# A nanobody against a bacterial exo-alpha-sialidase

The target is an exo-alpha-sialidase from a Planctomycetaceae bacterium, possibly a single domain of the enzyme. The binder is a 116-residue nanobody.

Target sequence: MNGPSIAGHATQVAVAWFTRPESRDPQVRLARSQDAGEHFGQVVTIDQERPLGRPAVAVLSDGSAFVCWLRRAAGHSELCAARVVEEGRIATQWTLATVSAGRASGFPRVTADGLAAIVCWTNGNAPDSTVRAVRVSFAR

Starting nanobody: EVQLVESGGGQVETGGSLRLSCQASGSTFSSYLLAWFRQRPGKEREFVATIAAINNIITYGSSVKGRFTISRDNAKSTVYLQMNSLKPEDTAVYYCYASRVFPRSWGQGTQVTVSS

Structure prediction before any mutation:
């Protein structure tokens, strides 16, 4: 299931979602509100190079959004992340980890702790699955 | 984009060790997740090990955990794979891989052959 993800901090709200437009490549998108969800700003395209989706979002204490999602690679998936700052600018982006290609792998979740994002995901290797977590911190 | 060149492959007896190196050129190396994959005879390319740019997070495939060690040297733009306690089933072409969301790069591969 590729449902949207939503998070908030104070009056800042972020929604990330996966979309498969008819006749277009799949995309992961983000929109943010600065008024507690009453109005959302412009849509930011996070990934339009055939992501798998499964987005997760957190809002950091400075109002920036931290988005995770999956991309397919040969024999595995990649857990990607981006930090989106003021005016929809993607300030940084990474491949945080690889996950095995199993269908149960790579369900990321993220939460904020001040200016840090805590990301967890599953890695579904054959007989046993594991849960991994990482803390990504930003300096002020 | 980054260009990757592997070296260090060769023939070794069961129980032996090899160290693979992968030299990167082009883009900023330190921002990439780096990985080793392998393709065994008649099999699809499979994951071996990764080391992420963030916090140097390391992940291993289950068949190599405890025997292989991945490391990176950002100053030399190089990723390494130390392979210990080699088994015949480790025989494969080993590929270096780098990823930063959009650009993905593969090396040409280096052959590792483990004899009985």
């Amino acid at each position: 299931m590729n449902g949207p993800s939503i998070a908030g901090h104070a009056t800042q709200v972020a929604v990330a979602w996966f979309t498969r437009p008819e006749s277009r490549d799949p995309q992961v998108r983000l929109a943010r509100s600065q008024d507690a969800g009453e109005h959302f700003g412009q849509v930011v395209t996070i990934d339009q190079e055939r992501p798998l989706g499964r987005p997760a979002v957190a809002v950091l204490s400075d109002g920036s959004a931290f988005v995770c999602w999956l991309r397919r690679a040969a024999g595995h998936s990649e857990l990607c992340a981006a930090r989106v700052v003021e005016e929809g600018r993607i300030a940084t982006q990474w491949t945080l980890a690889t996950v095995s290609a199993g269908r149960a792998s790579g369900f990321p979740r993220v939460t904020a702790d001040g200016l840090a994002a805590i990301v967890c995901w599953t890695n579904g290797n054959a007989p046993d699955s594991t849960v991994r977590a990482v803390r990504v911190s930003f300096a002020r | 984009e980054v260009q990757l060149v592997e070296s260090g492959g060769g023939q070794v007896e069961t129980g032996g060790s090899l160290r693979l190196s992968c030299q990167a050129s082009g883009s900023t190396f330190s921002s990439y997740l780096l990985a080793w994959f392998r393709q065994r005879p008649g099999k699809e390319r499979e994951f071996v090990a990764t080391i992420a740019a963030i916090n140097n997070i390391i992940t291993y495939g289950s068949s190599v955990k405890g025997r292989f060690t991945i490391s990176r040297d950002n100053a030399k733009s190089t990723v390494y794979l130390q392979m210990n306690s080699l088994k015949p089933e480790d025989t494969a072409v080993y590929y270096c891989y780098a990823s930063r969301v959009f650009p993905r790069s593969w090396g040409q591969g280096t052959q590792v052959t483990v004899s009985s």

The site is made largely of β-strands. Target residues Q93 to T98 meet all three of the binder's complementarity-determining regions (CDRs). CDR2 also reaches V134 to V136, while CDR3 faces a charged patch containing E49, R71 and E78. Numbering runs sequentially along each chain and follows no antibody scheme.

All structures and binding outcomes here are computed, and none is measured. Each variant is built on the incumbent, the best design so far, and compared with it.

## N55L

Binder N55, in CDR2, hydrogen-bonds to the backbone of target R135. The N55L variant's predicted grip on the target is looser than before, and no reliable pose emerges. Leucine cannot make that side-chain bond, and it may also suit the loop's shape less well.

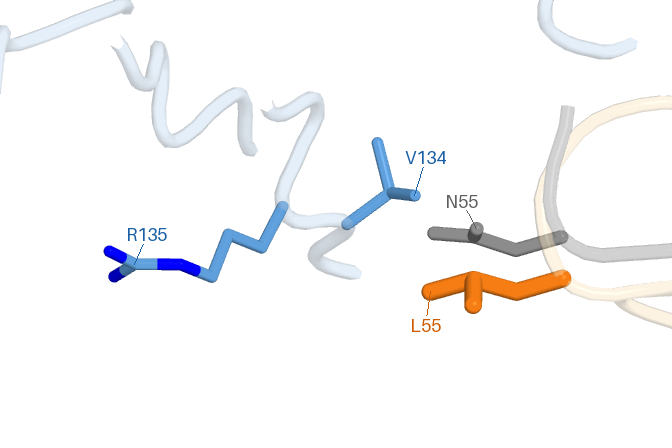
N55L beside target V134 and R135, with the old side chain gray, the new one orange and target residues blue. Each close-up shows one of several predicted models, with close polar atoms joined by dashes; the discussion ignores those that don't recur across predictions.

## N55M/R100D/F102Q

This variant replaces N55 again, along with two CDR3 residues: R100, which grazes target Q93 and T95, and F102, which rests against E49 and Q93. For predicted binding, the combination is very harmful. Its placement is uncertain and no single change can be blamed, though giving up both a hydrogen-bonding amide and an aromatic ring is plausibly costly.

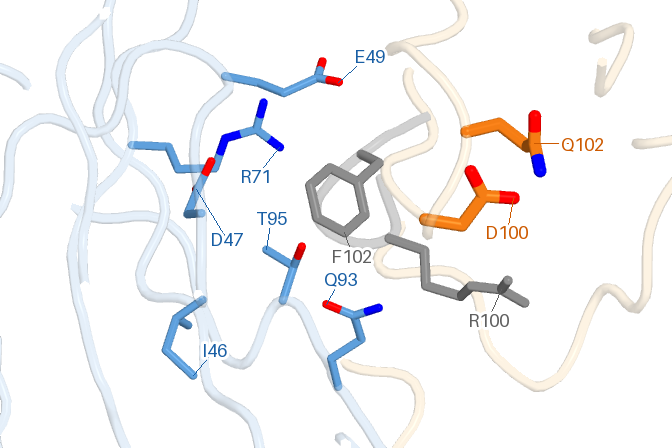
F102Q and R100D laid onto the earlier design's pose, near target E49, R71, Q93 and T95.

## Y97N/F102H

Binder Y97, in CDR3, donates a hydrogen bond to target E78, and F102 lies on E49 and Q93. With Y97N/F102H, the binder is expected to bind less tightly. No dependable structure is available, but asparagine may be too short to reach E78, and histidine offers a smaller, more polar ring.

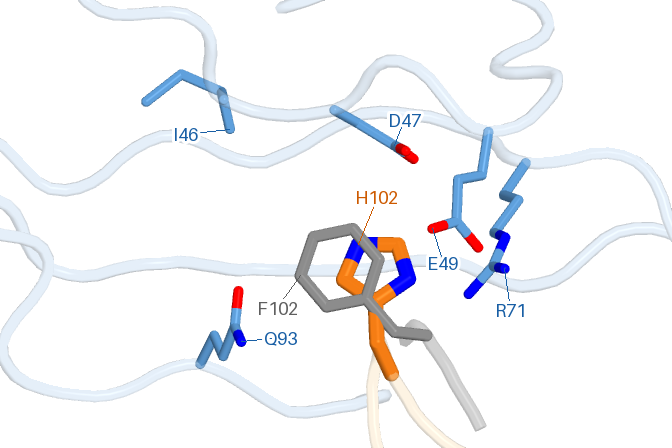
F102H near target D47, E49, R71 and Q93.

## A52Y/F102E/R104V

A52, in CDR2, just brushes target T95 and L96, while F102 covers E49 and Q93. Binder R104 forms a salt bridge with E78, hydrogen-bonds to the R72 backbone and leans on A73, close to the like charge of R71. The model suggests that these changes leave affinity much lower than before, with the pose unresolved. Valine cannot form the salt bridge, glutamate may be repelled by E49, and tyrosine may crowd the strand.

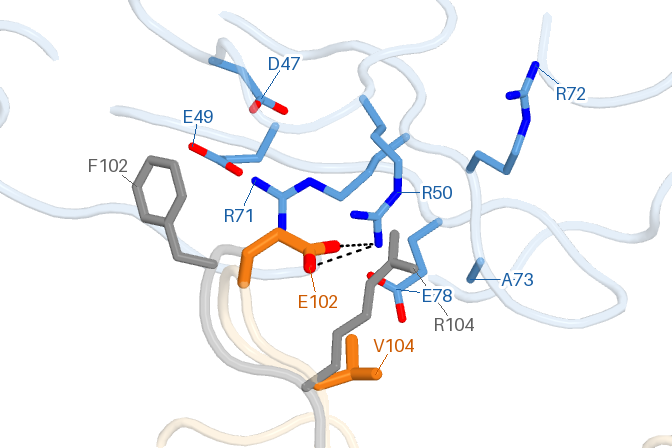
F102E and R104V near target E49, R71, R72, A73 and E78.

## L33Y/R100Q/F102Y

L33, in CDR1, sits on target T95, A97 and T98. R100 lightly touches Q93 and T95, and F102 meets E49 and Q93. The predicted affinity of L33Y/R100Q/F102Y, set against the incumbent, comes out behind. Tyrosine may be too bulky at either position, but without a trustworthy pose the cause stays open.

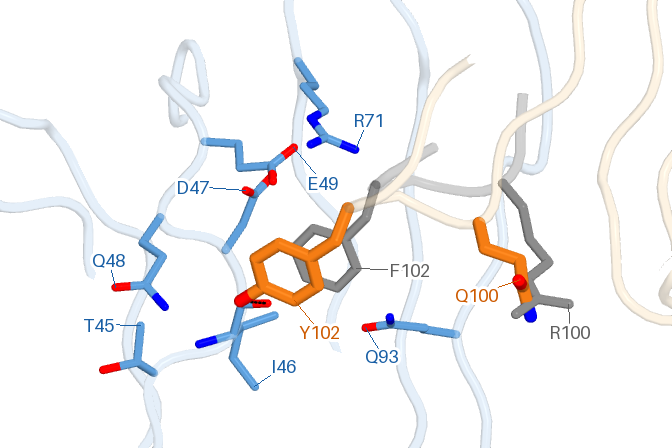
F102Y and R100Q near target D47, E49, R71 and Q93.

## T50Q/N55L/S99R

T50, in CDR2, contacts target T98, and N55 bonds to the R135 backbone. S99, in CDR3, hydrogen-bonds to both E78 and T95. The computed verdict on this variant is that it strongly destabilizes binding, and it finds no convincing position on the target. N55L is already unfavorable alone. The further loss may reflect long side chains forced into spaces that fit serine and threonine.

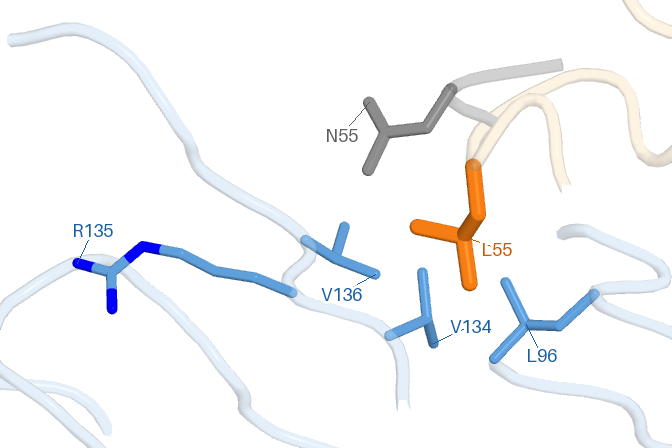
N55L laid onto the earlier design's pose, near target L96, V134, R135 and V136.

## Y97F/F102L

These changes remove the hydroxyl through which binder Y97 bonds to target E78, and the ring that F102 sets against E49 and Q93. The variant's modelled grip is far looser than before, and its pose is in doubt. Both positions remain largely hydrophobic, which suggests that hydrophobicity is not enough at one or both of them.

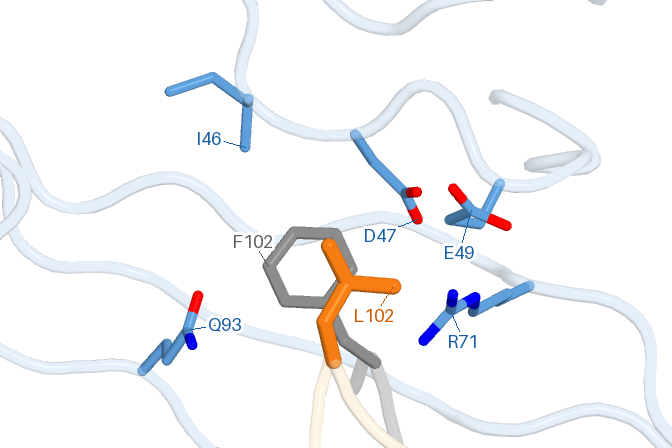
F102L near target D47, E49, R71 and Q93.

## N55S

Serine puts a shorter polar group where binder N55 bonds to the backbone of target R135. For predicted binding, N55S is harmful, and again no firm pose results. Polarity alone does not appear to replace asparagine, so reach or backbone preference may matter.

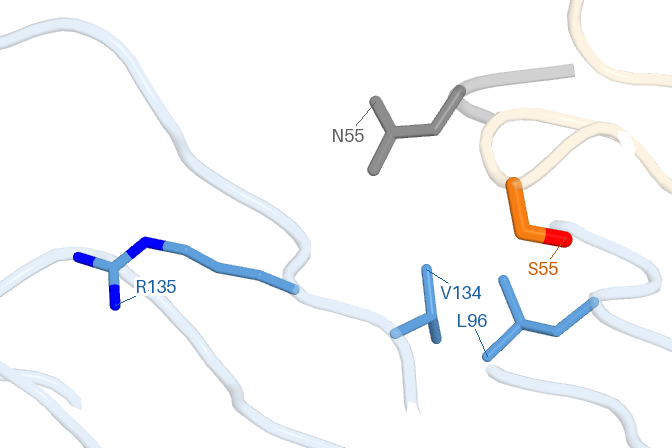
N55S beside target L96, V134 and R135.

## N55G/R100Q

Here the binder gives up the N55 side chain that bonds to target R135, and the charge of R100, which skims Q93 and T95. With N55G/R100Q, it is expected to bind more tightly, and this variant becomes the incumbent.

G55 makes only slight contact with V134 and R135, and Q100 remains as peripheral as the arginine was. The new contacts arise elsewhere in CDR2: I57 packs against target L96, and both the I58 backbone and T59 hydrogen-bond to R132. The bond from N55 is thus dispensable in this setting. Glycine and asparagine both tolerate backbone angles that leucine, methionine and serine adopt less readily, so position 55 may chiefly shape the turn. The two changes arrive together, however, and neither can take sole credit.

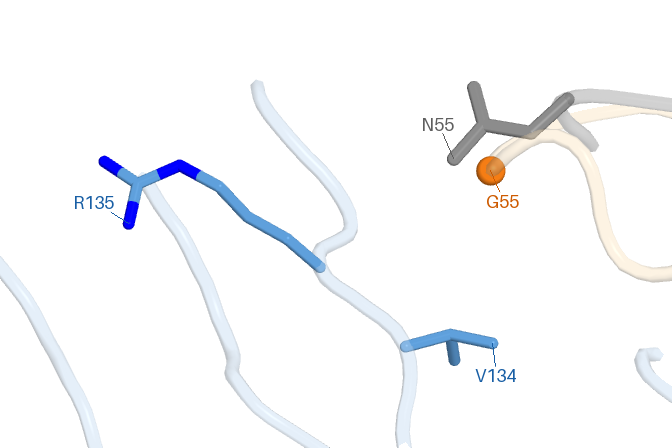
N55G beside target V134 and R135.

## T59Q

In the new incumbent, binder T59 hydrogen-bonds to target R132. The model suggests that T59Q leaves affinity much higher than before, and the change is carried forward.

Q59 lies against A97 and hydrogen-bonds to both the backbone and the side chain of T98. The bond from position 59 to R132 disappears, as does a contact between binder I57 and target W121. Glutamine's longer reach and its amide, both donor and acceptor, probably let it fasten CDR2 to the central strand.

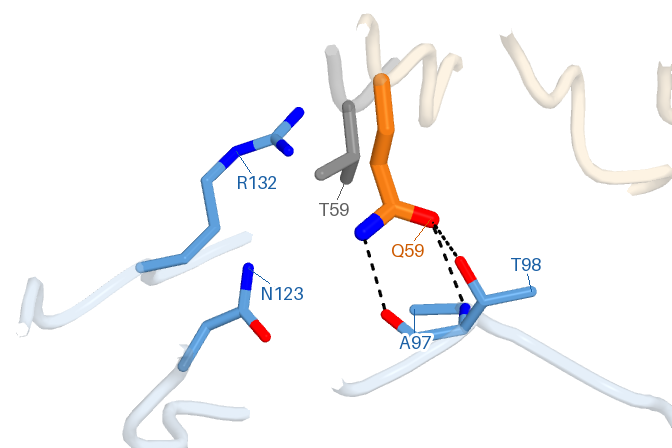
T59Q near target A97, T98, N123 and R132.

## G55A/Y97F/S99L

Binder G55 now grazes target R135 and V136. Y97 packs against H76 and E78 and bonds to the latter, while S99 bonds to E78 and T95 and nestles against T95. The predicted affinity of G55A/Y97F/S99L comes out far behind the incumbent's, with no credible pose. Removing both hydroxyls probably leaves the E78 carboxylate short of partners, and alanine may also strain the CDR2 turn.

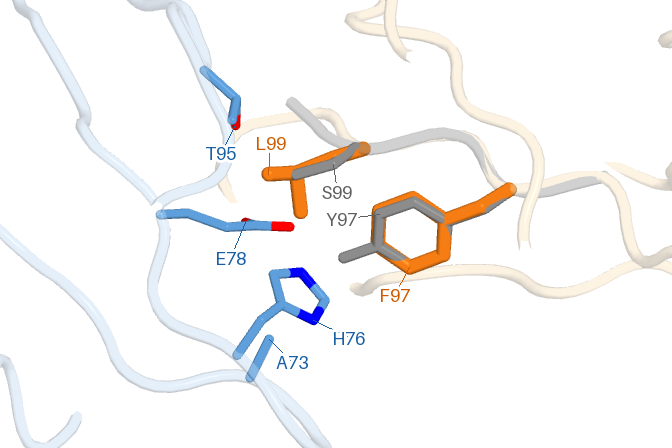
S99L and Y97F laid onto the earlier design's pose, near target A73, H76, E78 and T95.

## L33M/V101M

Binder L33 lies across target T95, L96 and A97. V101, in CDR3, fits against C80, Q93 and W94, with a backbone hydrogen bond to T95. The computed verdict is that L33M/V101M destabilizes binding.

M33 trades L96 for T98. M101 keeps Q93 and the T95 bond but leaves C80 and W94 for D47, W69 and R71, adding a backbone bond to R71. Binder F102 loses a contact with D47. The flexible methionines find new neighbors, but may fit them less snugly than the branched residues fit theirs.

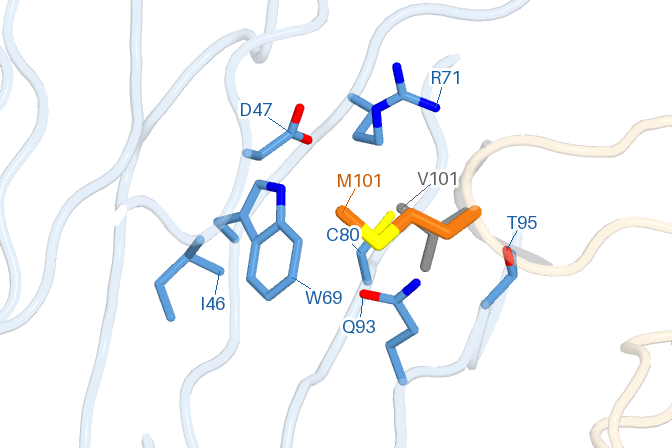
V101M among target D47, W69, R71, C80, Q93 and T95.

## S31K/P103N/R104K

S31, in CDR1, brushes target W94, and P103, in CDR3, has no lasting target contact. R104 pairs with E78, bonds to the R72 backbone and touches A73, near the positive R71. The variant's predicted grip is tighter than before, and it takes over as the incumbent.

K104 keeps the salt bridge and remains near R71, but loses the R72 and A73 contacts. K31 still only brushes W94, and N103 has no steady partner. Binder Q100 gains a hydrogen bond to the Q93 backbone. Replacing proline may let CDR3 relax into that bond, although the contacts do not show which change is responsible.

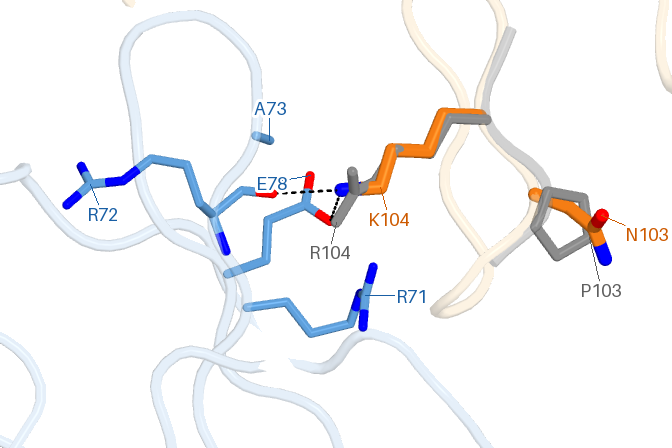
R104K and P103N near target R71, R72, A73 and E78.

## I57F

Binder I57 packs against target L96 and V134. For predicted binding, I57F is harmful. The ring keeps V134 and reaches A97, W121 and R132, but leaves L96, and binder A52 loses L96 as well. The larger side chain probably displaces CDR2 from this hydrophobic residue, a loss its new contacts do not repay.

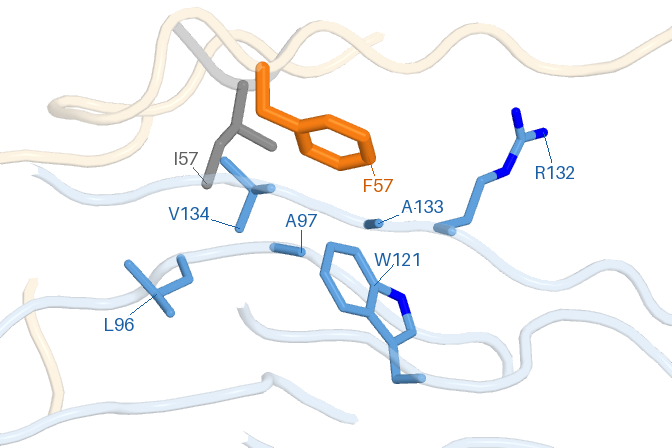
I57F among target L96, A97, W121, R132 and V134.

## I54L/Q59T/V101I

I54, in CDR2, rests on target W94, L96 and V136. Q59 engages A97 and T98, and V101 fits against C80, Q93 and W94 while its backbone bonds to T95. With I54L/Q59T/V101I, the binder is expected to bind much less tightly, and its pose cannot be trusted. Reversing the favorable T59Q probably explains much of this, leaving the effects of the two conservative changes unknown.

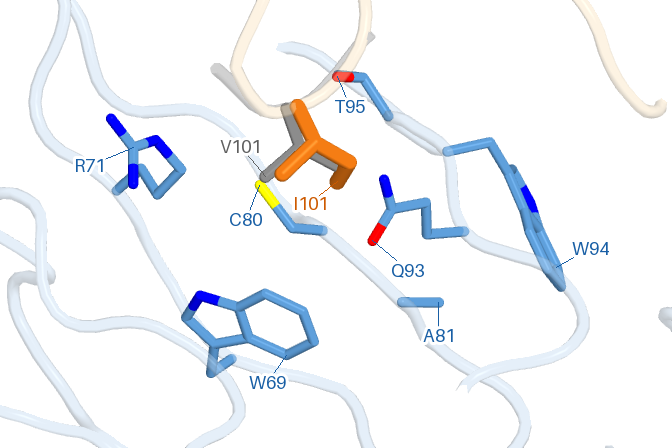
V101I near target W69, C80, Q93, W94 and T95.

## What the target wants from a binder

The best design overall carries S31K/N55G/T59Q/R100Q/P103N/R104K. It is predicted to bind far better than the starting nanobody, and its interface is modelled with confidence.

Final nanobody: EVQLVESGGGQVETGGSLRLSCQASGSTFSKYLLAWFRQRPGKEREFVATIAAIGNIIQYGSSVKGRFTISRDNAKSTVYLQMNSLKPEDTAVYYCYASQVFNKSWGQGTQVTVSS

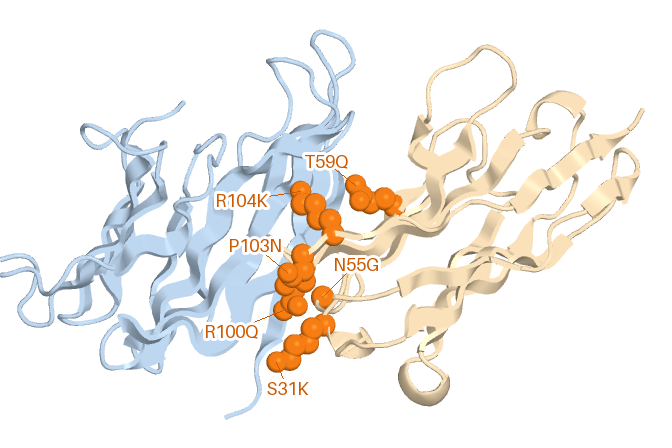
The final complex, with the target pale blue, the binder pale orange and side chains that differ from the start as orange spheres.

The predictions favor a binder that follows the target strand from Q93 to T98 with hydrogen bonds and compact packing. The clearest preference is for glutamine at binder position 59, bonding to T98. Binder L33, A52, I54, I57 and V101 supply aliphatic surface along this strand, with I54 and I57 extending to target V136 and V134. Glycine appears to suit the turn at 55.

Around target E78, the predictions favor hydroxyl donors at binder positions 97 and 99 and a positive charge at 104. They also favor keeping F102 against target D47, E49 and R71, though these CDR3 positions are only ever varied alongside others.

The changes to avoid, by the same predictions, are leucine or serine at 55, a bulky ring at 57, and combinations that strip E78 of its polar partners or replace close-fitting branched residues with methionine.